# Shaping a minibinder against an anti-sigma factor antagonist

The target is an anti-sigma factor antagonist from Acidobacteriota, possibly a single domain of it. The site combines helical surfaces with adjoining loops, and the binder is a helical protein of 72 residues.

Target sequence: MRSDWAWGGVMGLDISIREAGHVRILDLQGRLIIGAEADRLQTELRRLIENGYRQIVVNLSCVEQIDSTGISTLVRNSTGLVRAGGSLKLVCPAGRVRDALEVTRLVSAIPTFNDEPQALASLRPAGPLSFS

Starting binder: PSKKDFDEFYSNILKAFKKHGLPSEFIEAFRSAGSLGNSPYLMELLAADPEYEEIFLDILDKEFDKFLEKNR

This is the structural model for those sequences.
Amino acid sequence: MRSDWAWGGVMGLDISIREAGHVRILDLQGRLIIGAEADRLQTELRRLIENGYRQIVVNLSCVEQIDSTGISTLVRNSTGLVRAGGSLKLVCPAGRVRDALEVTRLVSAIPTFNDEPQALASLRPAGPLSFS
Amino acid sequence: PSKKDFDEFYSNILKAFKKHGLPSEFIEAFRSAGSLGNSPYLMELLAADPEYEEIFLDILDKEFDKFLEKNR
């Protein structure tokens, strides 16, 4: 890793945004830690929420490290989306970051999935058979 | 990190939650979150009360930072 012009690793956190209908998916790569890294995630999430998106998936599968600031950024935006009638879901396969989410019990509190198809499926309403 | 490290972490967090006045339902929601997989109840409680969310996050941040430093 070298030079200011490389995009991966050099900036600490890269964020790419994908669309799946009304769902916005943030693909994170690098480190989600205090400083410009966490600030960048907060800026992108704020922008999406201000633009009316309410169904957001944060993909952590390429995140190598998370700290308490990264964790609190995820929690604050999750509670913010709950307040707005939306949801935040995580994609986080087994690994170091998943372990951190488990230690802090966020894997249970913020819906967390091993892969994107499962996360996207969780955002759909229940099937057509609804009895009450 | 060992199971003893995890047990100490949880003990310290739960003590701090009580010391700083989080209601018992937050403490129980946090305790339950470790047992049941995806549980939106903790997020609903935090979303309903921003003051408790701040207390919760402040404590979690401090204790998790200590945990990370022990396990360099």

On the target, one helix presents Ser68, Val75, Arg76, Thr79 and Arg83. Another ends in Val103 and Thr104, followed by a loop containing Arg105 and Ala109. All structures and binding effects here are computed, not measured. Mutations are always in the binder, and each step starts from the current lead, the best design so far.

## Step 1: Tyr10→Arg

Tyr10, in helix 1, lies against target Val103 and Arg105 and hydrogen-bonds to the Val103 backbone. The mutation is predicted to boost affinity, and this variant becomes the lead. Arg10 bonds to the backbones of both Glu102 and Val103. A helix end, with its exposed carbonyls, suits arginine, which apparently outweighs the like charge of Arg105.

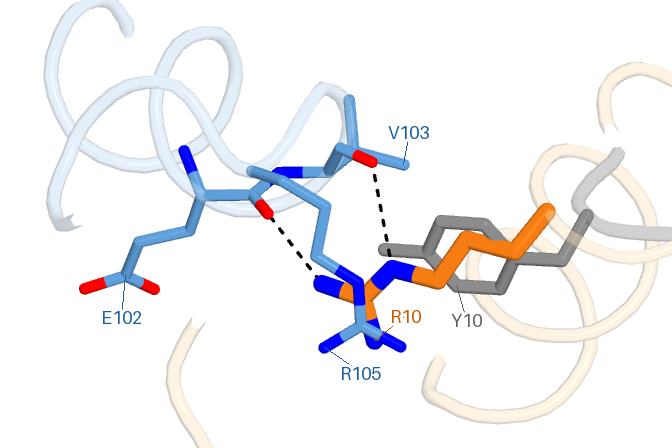
Tyr10→Arg beside Glu102, Val103 and Arg105, with the old side chain gray, the new one orange and target residues blue. Each close-up shows one of several predicted models, with close polar atoms joined by dashes; the discussion ignores those that don't recur across predictions.

## Step 2: Phe6→Val, Phe9→Trp, Phe30→Gln, Pro50→Glu

Phe6 and Phe9 cover target Val103, Phe30 meets Thr104 and Arg105, and Pro50 grazes Arg83. For this variant, predicted binding deteriorates sharply. Trp9 adds a bond to the Val103 backbone, but Val6 hardly reaches the target and Gln30 loses hold. Lost aromatic packing may contribute.

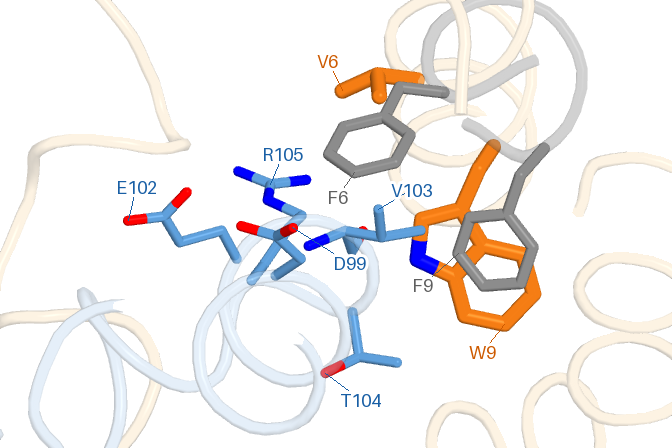
Phe9→Trp and Phe6→Val near target Asp99 and Glu102 through Arg105.

## Step 3: Met43→Glu

Met43, in helix 3, nestles against target Val75, Ala109 and Ile110. In this variant, the modelled association is weaker than in the current lead. Glu43 hydrogen-bonds to Ser78 and touches Val82 but abandons the original patch, whose greasy surface probably suits a carboxylate poorly.

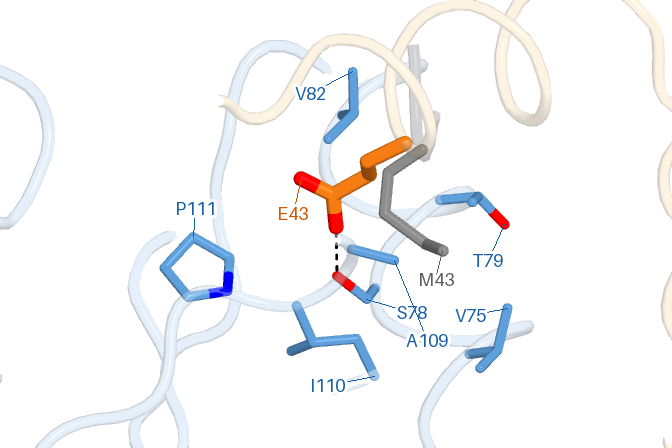
Met43→Glu among target Val75, Ser78, Val82, Ala109 and Ile110.

## Step 4: Ala33→Phe

Ala33, in helix 2, touches target Arg105 and bonds to it through the backbone. The mutation severely compromises predicted affinity. Phe33 finds no stable partner, perhaps because the ring cannot fit where alanine allows a close approach.

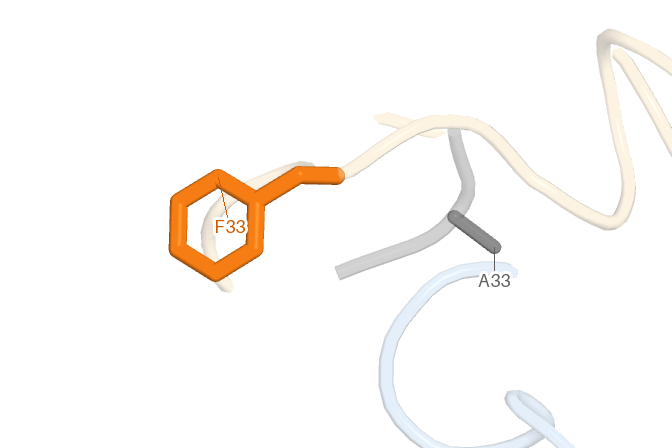
Ala33→Phe, with the old binder overlaid on the new pose and no target residue close enough to draw.

## Step 5: Phe67→Leu

Phe67, in helix 4, rests on target Val103. For this variant, computed binding deteriorates greatly. Leu67 still touches Val103, and although binder Ala33 slips off Arg105, the contacts hardly explain so large a drop.

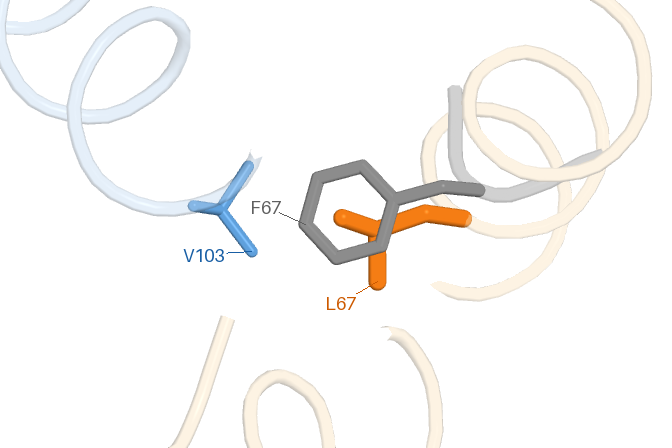
Phe67→Leu beside target Val103.

## Step 6: Phe30→Trp

Phe30, in helix 2, leans on target Thr104 and Arg105. In this variant, the predicted interaction is stronger, making it the new lead. Trp30 stays against Arg105 and hydrogen-bonds to the Thr104 backbone. The indole likely helps by combining a broad aromatic face with a donor that phenylalanine lacks.

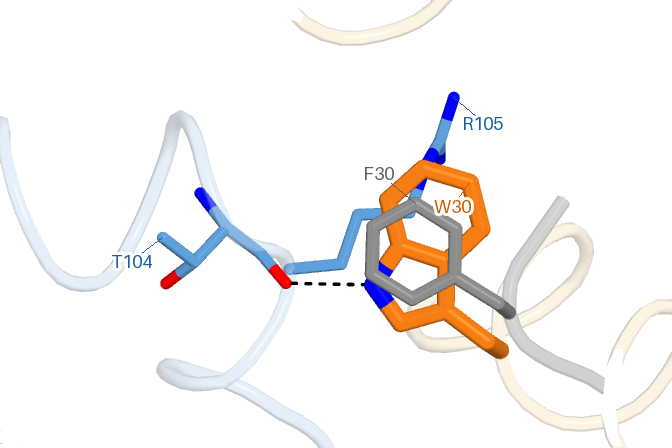
Phe30→Trp beside target Thr104 and Arg105.

## Step 7: Ala33→Gly, Gly37→His, Pro40→Glu, Glu53→Tyr

The first three residues skim the target loop around Ser108 and Ala109, while Glu53 hydrogen-bonds to Thr79 and forms a salt bridge with Arg83. The mutations badly compromise predicted affinity. No reliable binding arrangement emerges, so the contacts cannot identify a cause.

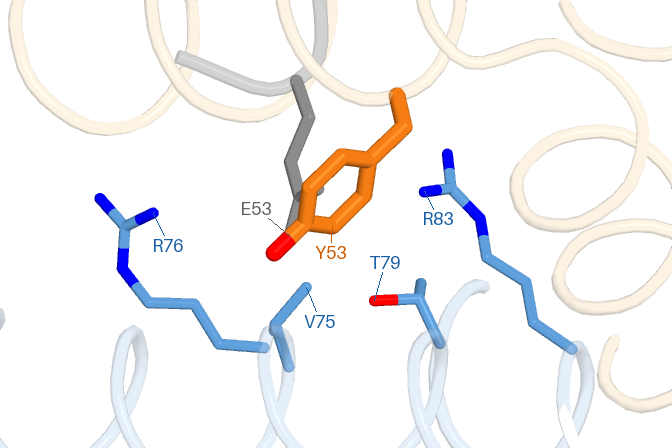
Glu53→Tyr near target Val75, Arg76, Thr79 and Arg83.

## Step 8: Ser24→Asp

Ser24, in helix 2, has no lasting contact with the target. For this variant, predicted binding persists essentially unchanged, and the lead stays. Asp24 is equally uninvolved, so its charge presumably matters little.

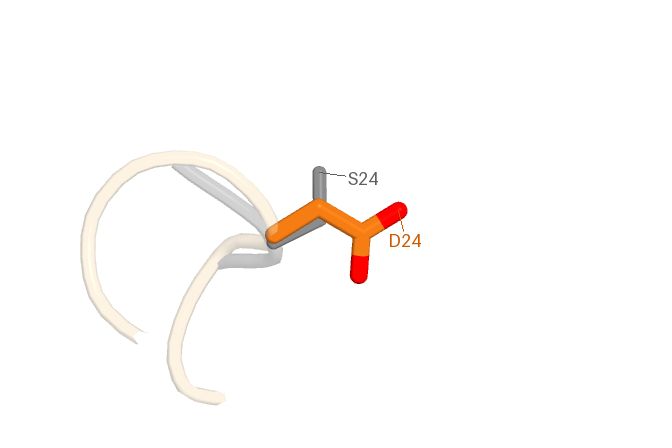
Ser24→Asp, with no target residue near enough to draw.

## Step 9: Phe9→Thr, Arg10→Gln, Ala47→Met, Glu53→Lys

Phe9 and Arg10 hold the target's helix end around Val103, while Ala47 and Glu53 engage Thr79 and Arg83. In this variant, the modelled association is much weaker than in the lead. Gln10 and Met47 largely preserve their contacts, but Thr9 loses Thr104 and Lys53 puts a positive charge beside Arg83. Either change could be costly.

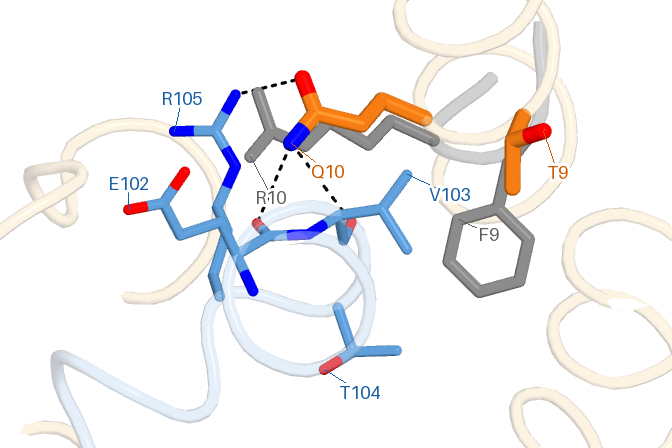
Arg10→Gln and Phe9→Thr beside target Glu102 through Arg105.

## Step 10: Asp49→Ser

Asp49 sits in a binder loop without a regular target partner. The mutation is predicted to spare affinity, leaving the lead in place. Ser49 makes no lasting contact either, and small losses at binder Phe6 and Leu46 appear tolerable.

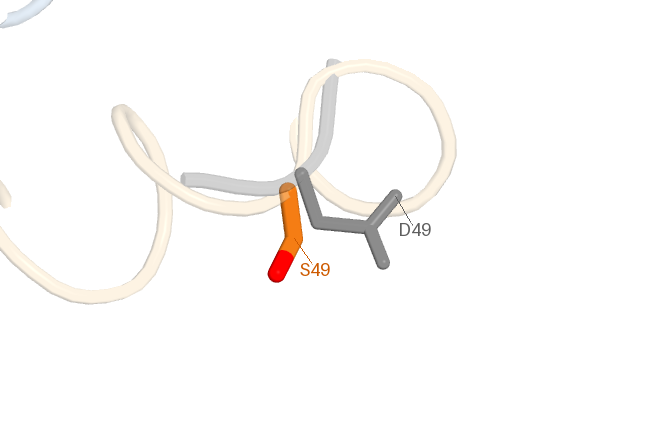
Asp49→Ser, with no target residue in drawing range.

## Step 11: Leu60→Ile

Leu60, in helix 4, presses against target Thr104. For this variant, predicted binding deteriorates steeply. Ile60 only brushes Ile71 and Thr104. The two side chains are isomers, so shape is the likely issue: branching nearer the backbone changes both reach and fit within a helix.

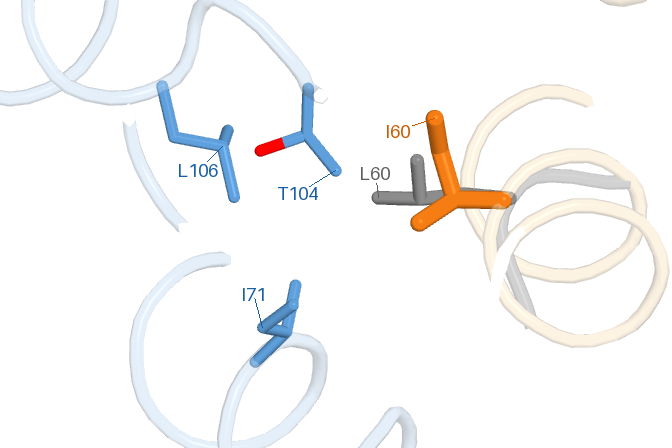
Leu60→Ile near target Ile71, Thr104 and Leu106.

## Step 12: Pro40→Val, Leu42→Ala, Glu53→Gln, Asp65→Glu

Pro40 grazes target Ala109 and Leu42 rests on it; Glu53 pairs with Arg83, and Asp65 bonds to Ser68. In this variant, the computed interaction is far weaker than in the lead. Val40 and Ala42 disengage, Gln53 offers Arg83 only a neutral hydrogen bond, and Glu65 holds Ser68 but approaches the negative Asp67. These possible costs cannot be separated.

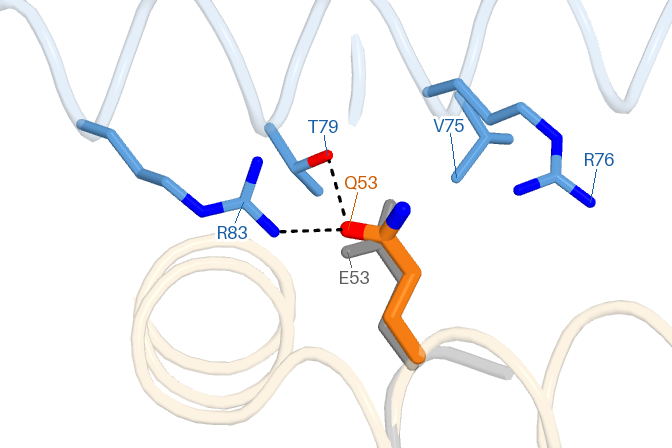
Glu53→Gln near target Val75, Arg76, Thr79 and Arg83.

## Step 13: Phe64→Tyr

Phe64, in helix 4, spans target Asp67, Ser68, Ile71, Ala100, Val103 and Thr104. The mutation leaves predicted affinity about the same and is not carried forward. Tyr64 keeps these partners, suggesting that the ring does the work and the hydroxyl is merely accommodated.

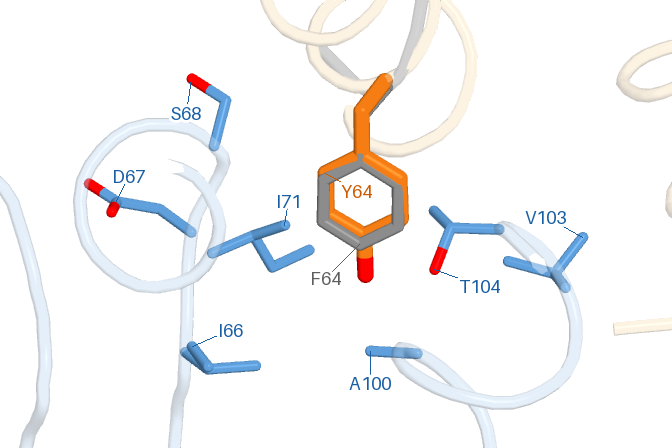
Phe64→Tyr among target Asp67, Ser68, Ile71, Ala100, Val103 and Thr104.

## Step 14: Phe6→Leu, Leu46→Ala, Ala47→Ser, Glu53→Lys

Phe6 touches target Asp99, Glu102 and Val103, and the other three residues all bond to Arg83. For this variant, modelled binding deteriorates drastically. The binder docks differently, with Leu6 on Val103 and Lys53 on Val82. Losing the bonds to Arg83 may be a cause or a consequence of that move.

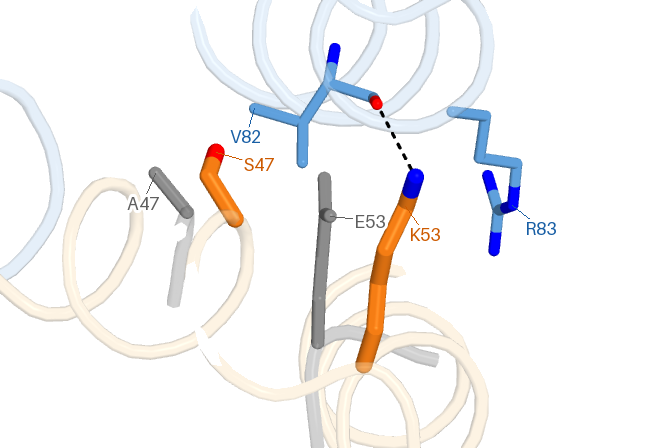
Glu53→Lys and Ala47→Ser near target Val82 and Arg83, with the old binder overlaid on the new pose.

## Step 15: Trp30→Glu

Trp30 bonds to the target's Thr104 backbone and lies against Arg105. In this variant, the predicted association is much weaker than in the lead. Glu30 does form a salt bridge with Arg105, but that apparently cannot replace the indole's packing and backbone bond.

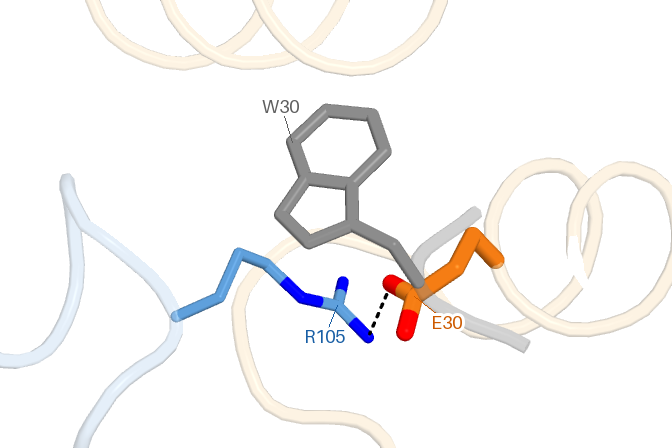
Trp30→Glu beside target Arg105, with the old binder overlaid on the new pose.

## Step 16: Arg10→Met, Met43→Pro, Asp61→Ala, Leu68→Ile

Arg10 bonds to the target's Glu102 and Val103 backbones, Met43 covers the patch around Val75 and Ile110, Asp61 bonds to Ser68, and Leu68 touches Asp67. The mutations heavily compromise predicted affinity. The binder shifts, Met10 loses the backbone bonds, Pro43 retains only Ala109, and Ala61 and Ile68 make little or no contact. Proline may also distort helix 3.

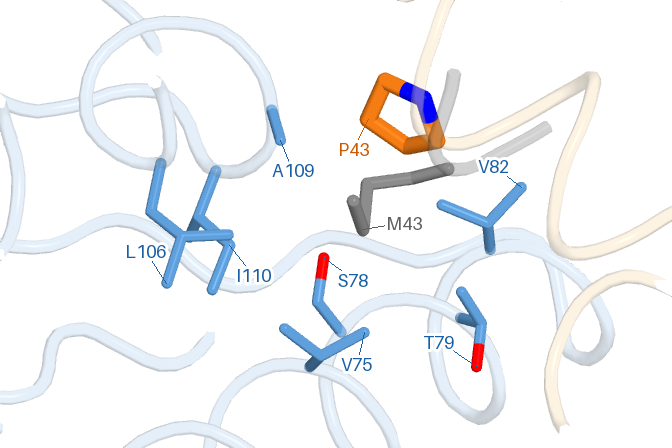
Met43→Pro near target Val75, Ser78, Ala109 and Ile110.

## Step 17: Trp30→Glu, Asn38→Trp, Ala47→Tyr, Phe64→Met

Trp30 holds target Thr104 and Arg105, Asn38 touches Pro111, Ala47 sits against Thr79, Val82 and Arg83, and Phe64 reaches from Asp67 to Thr104. For this variant, computed binding deteriorates sharply. The binder moves: Trp38 takes over Thr104 and Arg105, Tyr47 extends to Arg76, and Met64 keeps only Asp67 and Ile71. Glu30, now disengaged, is already costly alone, so the others' effects are unclear.

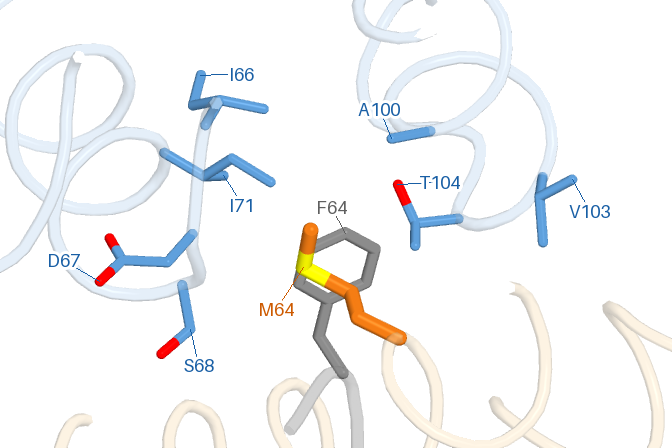
Phe64→Met near target Asp67, Ile71, Ala100, Val103 and Thr104.

## Step 18: Phe6→Lys, Arg31→Lys, Gly34→Ala, Asp61→Ala

Phe6 touches target Asp99, Glu102 and Val103, Arg31 bonds through its backbone to Arg105, Gly34 skims Ser108, and Asp61 bonds to Ser68. In this variant, the predicted interaction is stronger, and it becomes the lead. Lys6 keeps Val103 and the other three make only glancing contact, while binder Arg10 gains packing on Val103 and Leu60 on Leu106. Lysine may suit the acidic surroundings and alanine may steady the helices, but no mutation can be credited individually.

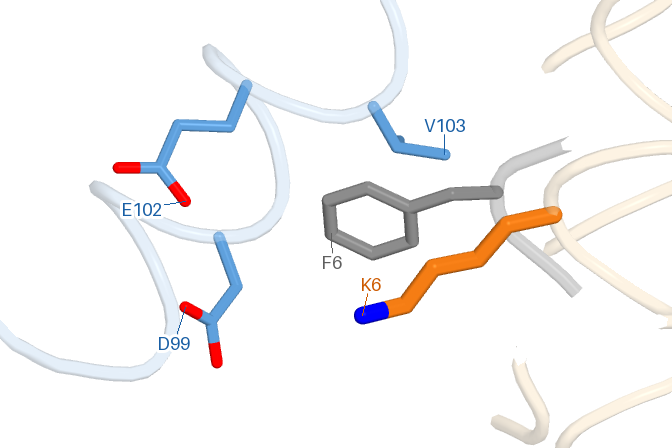
Phe6→Lys near target Asp99, Glu102 and Val103.

## The final design

The best design overall carries Tyr10→Arg, Phe30→Trp, Phe6→Lys, Arg31→Lys, Gly34→Ala and Asp61→Ala. It is predicted to bind far better than the starting design, with a confidently modelled interface.

Final binder: PSKKDKDEFRSNILKAFKKHGLPSEFIEAWKSAASLGNSPYLMELLAADPEYEEIFLDILAKEFDKFLEKNR

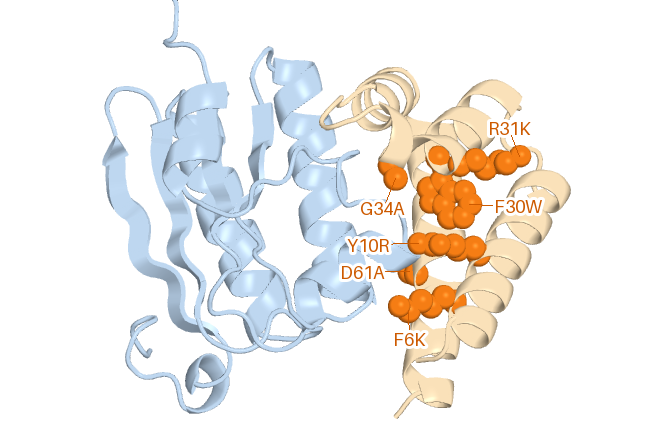
The final complex, with the target pale blue, the binder pale orange and side chains that differ from the start as orange spheres.

## What this target wants

The predictions favor hydrogen-bond donors aimed at the target backbone from Glu102 to Thr104, supplied by binder Arg10 and Trp30. Around these they favor well-fitted hydrophobic side chains: phenylalanine at binder position 67 against Val103, leucine at 60 against Thr104, phenylalanine or tyrosine at 64 between the target helices, and methionine at 43 on Val75, Ala109 and Ile110.

Binder Phe9 on Val103 and the Glu53 salt bridge to target Arg83 also look worth keeping, though they are changed only alongside other mutations. Binder Glu54 pairs with target Arg76 and Leu57 lies along the same helix, both untested. Positions 24 and 49 tolerate the polar swaps tried.

The predictions disfavor glutamate at binder positions 30 and 43, even when it finds a polar partner, and a bulky ring at 33. They also warn against seemingly conservative swaps such as Leu60→Ile and Phe67→Leu, where hydrophobicity alone does not appear to be enough.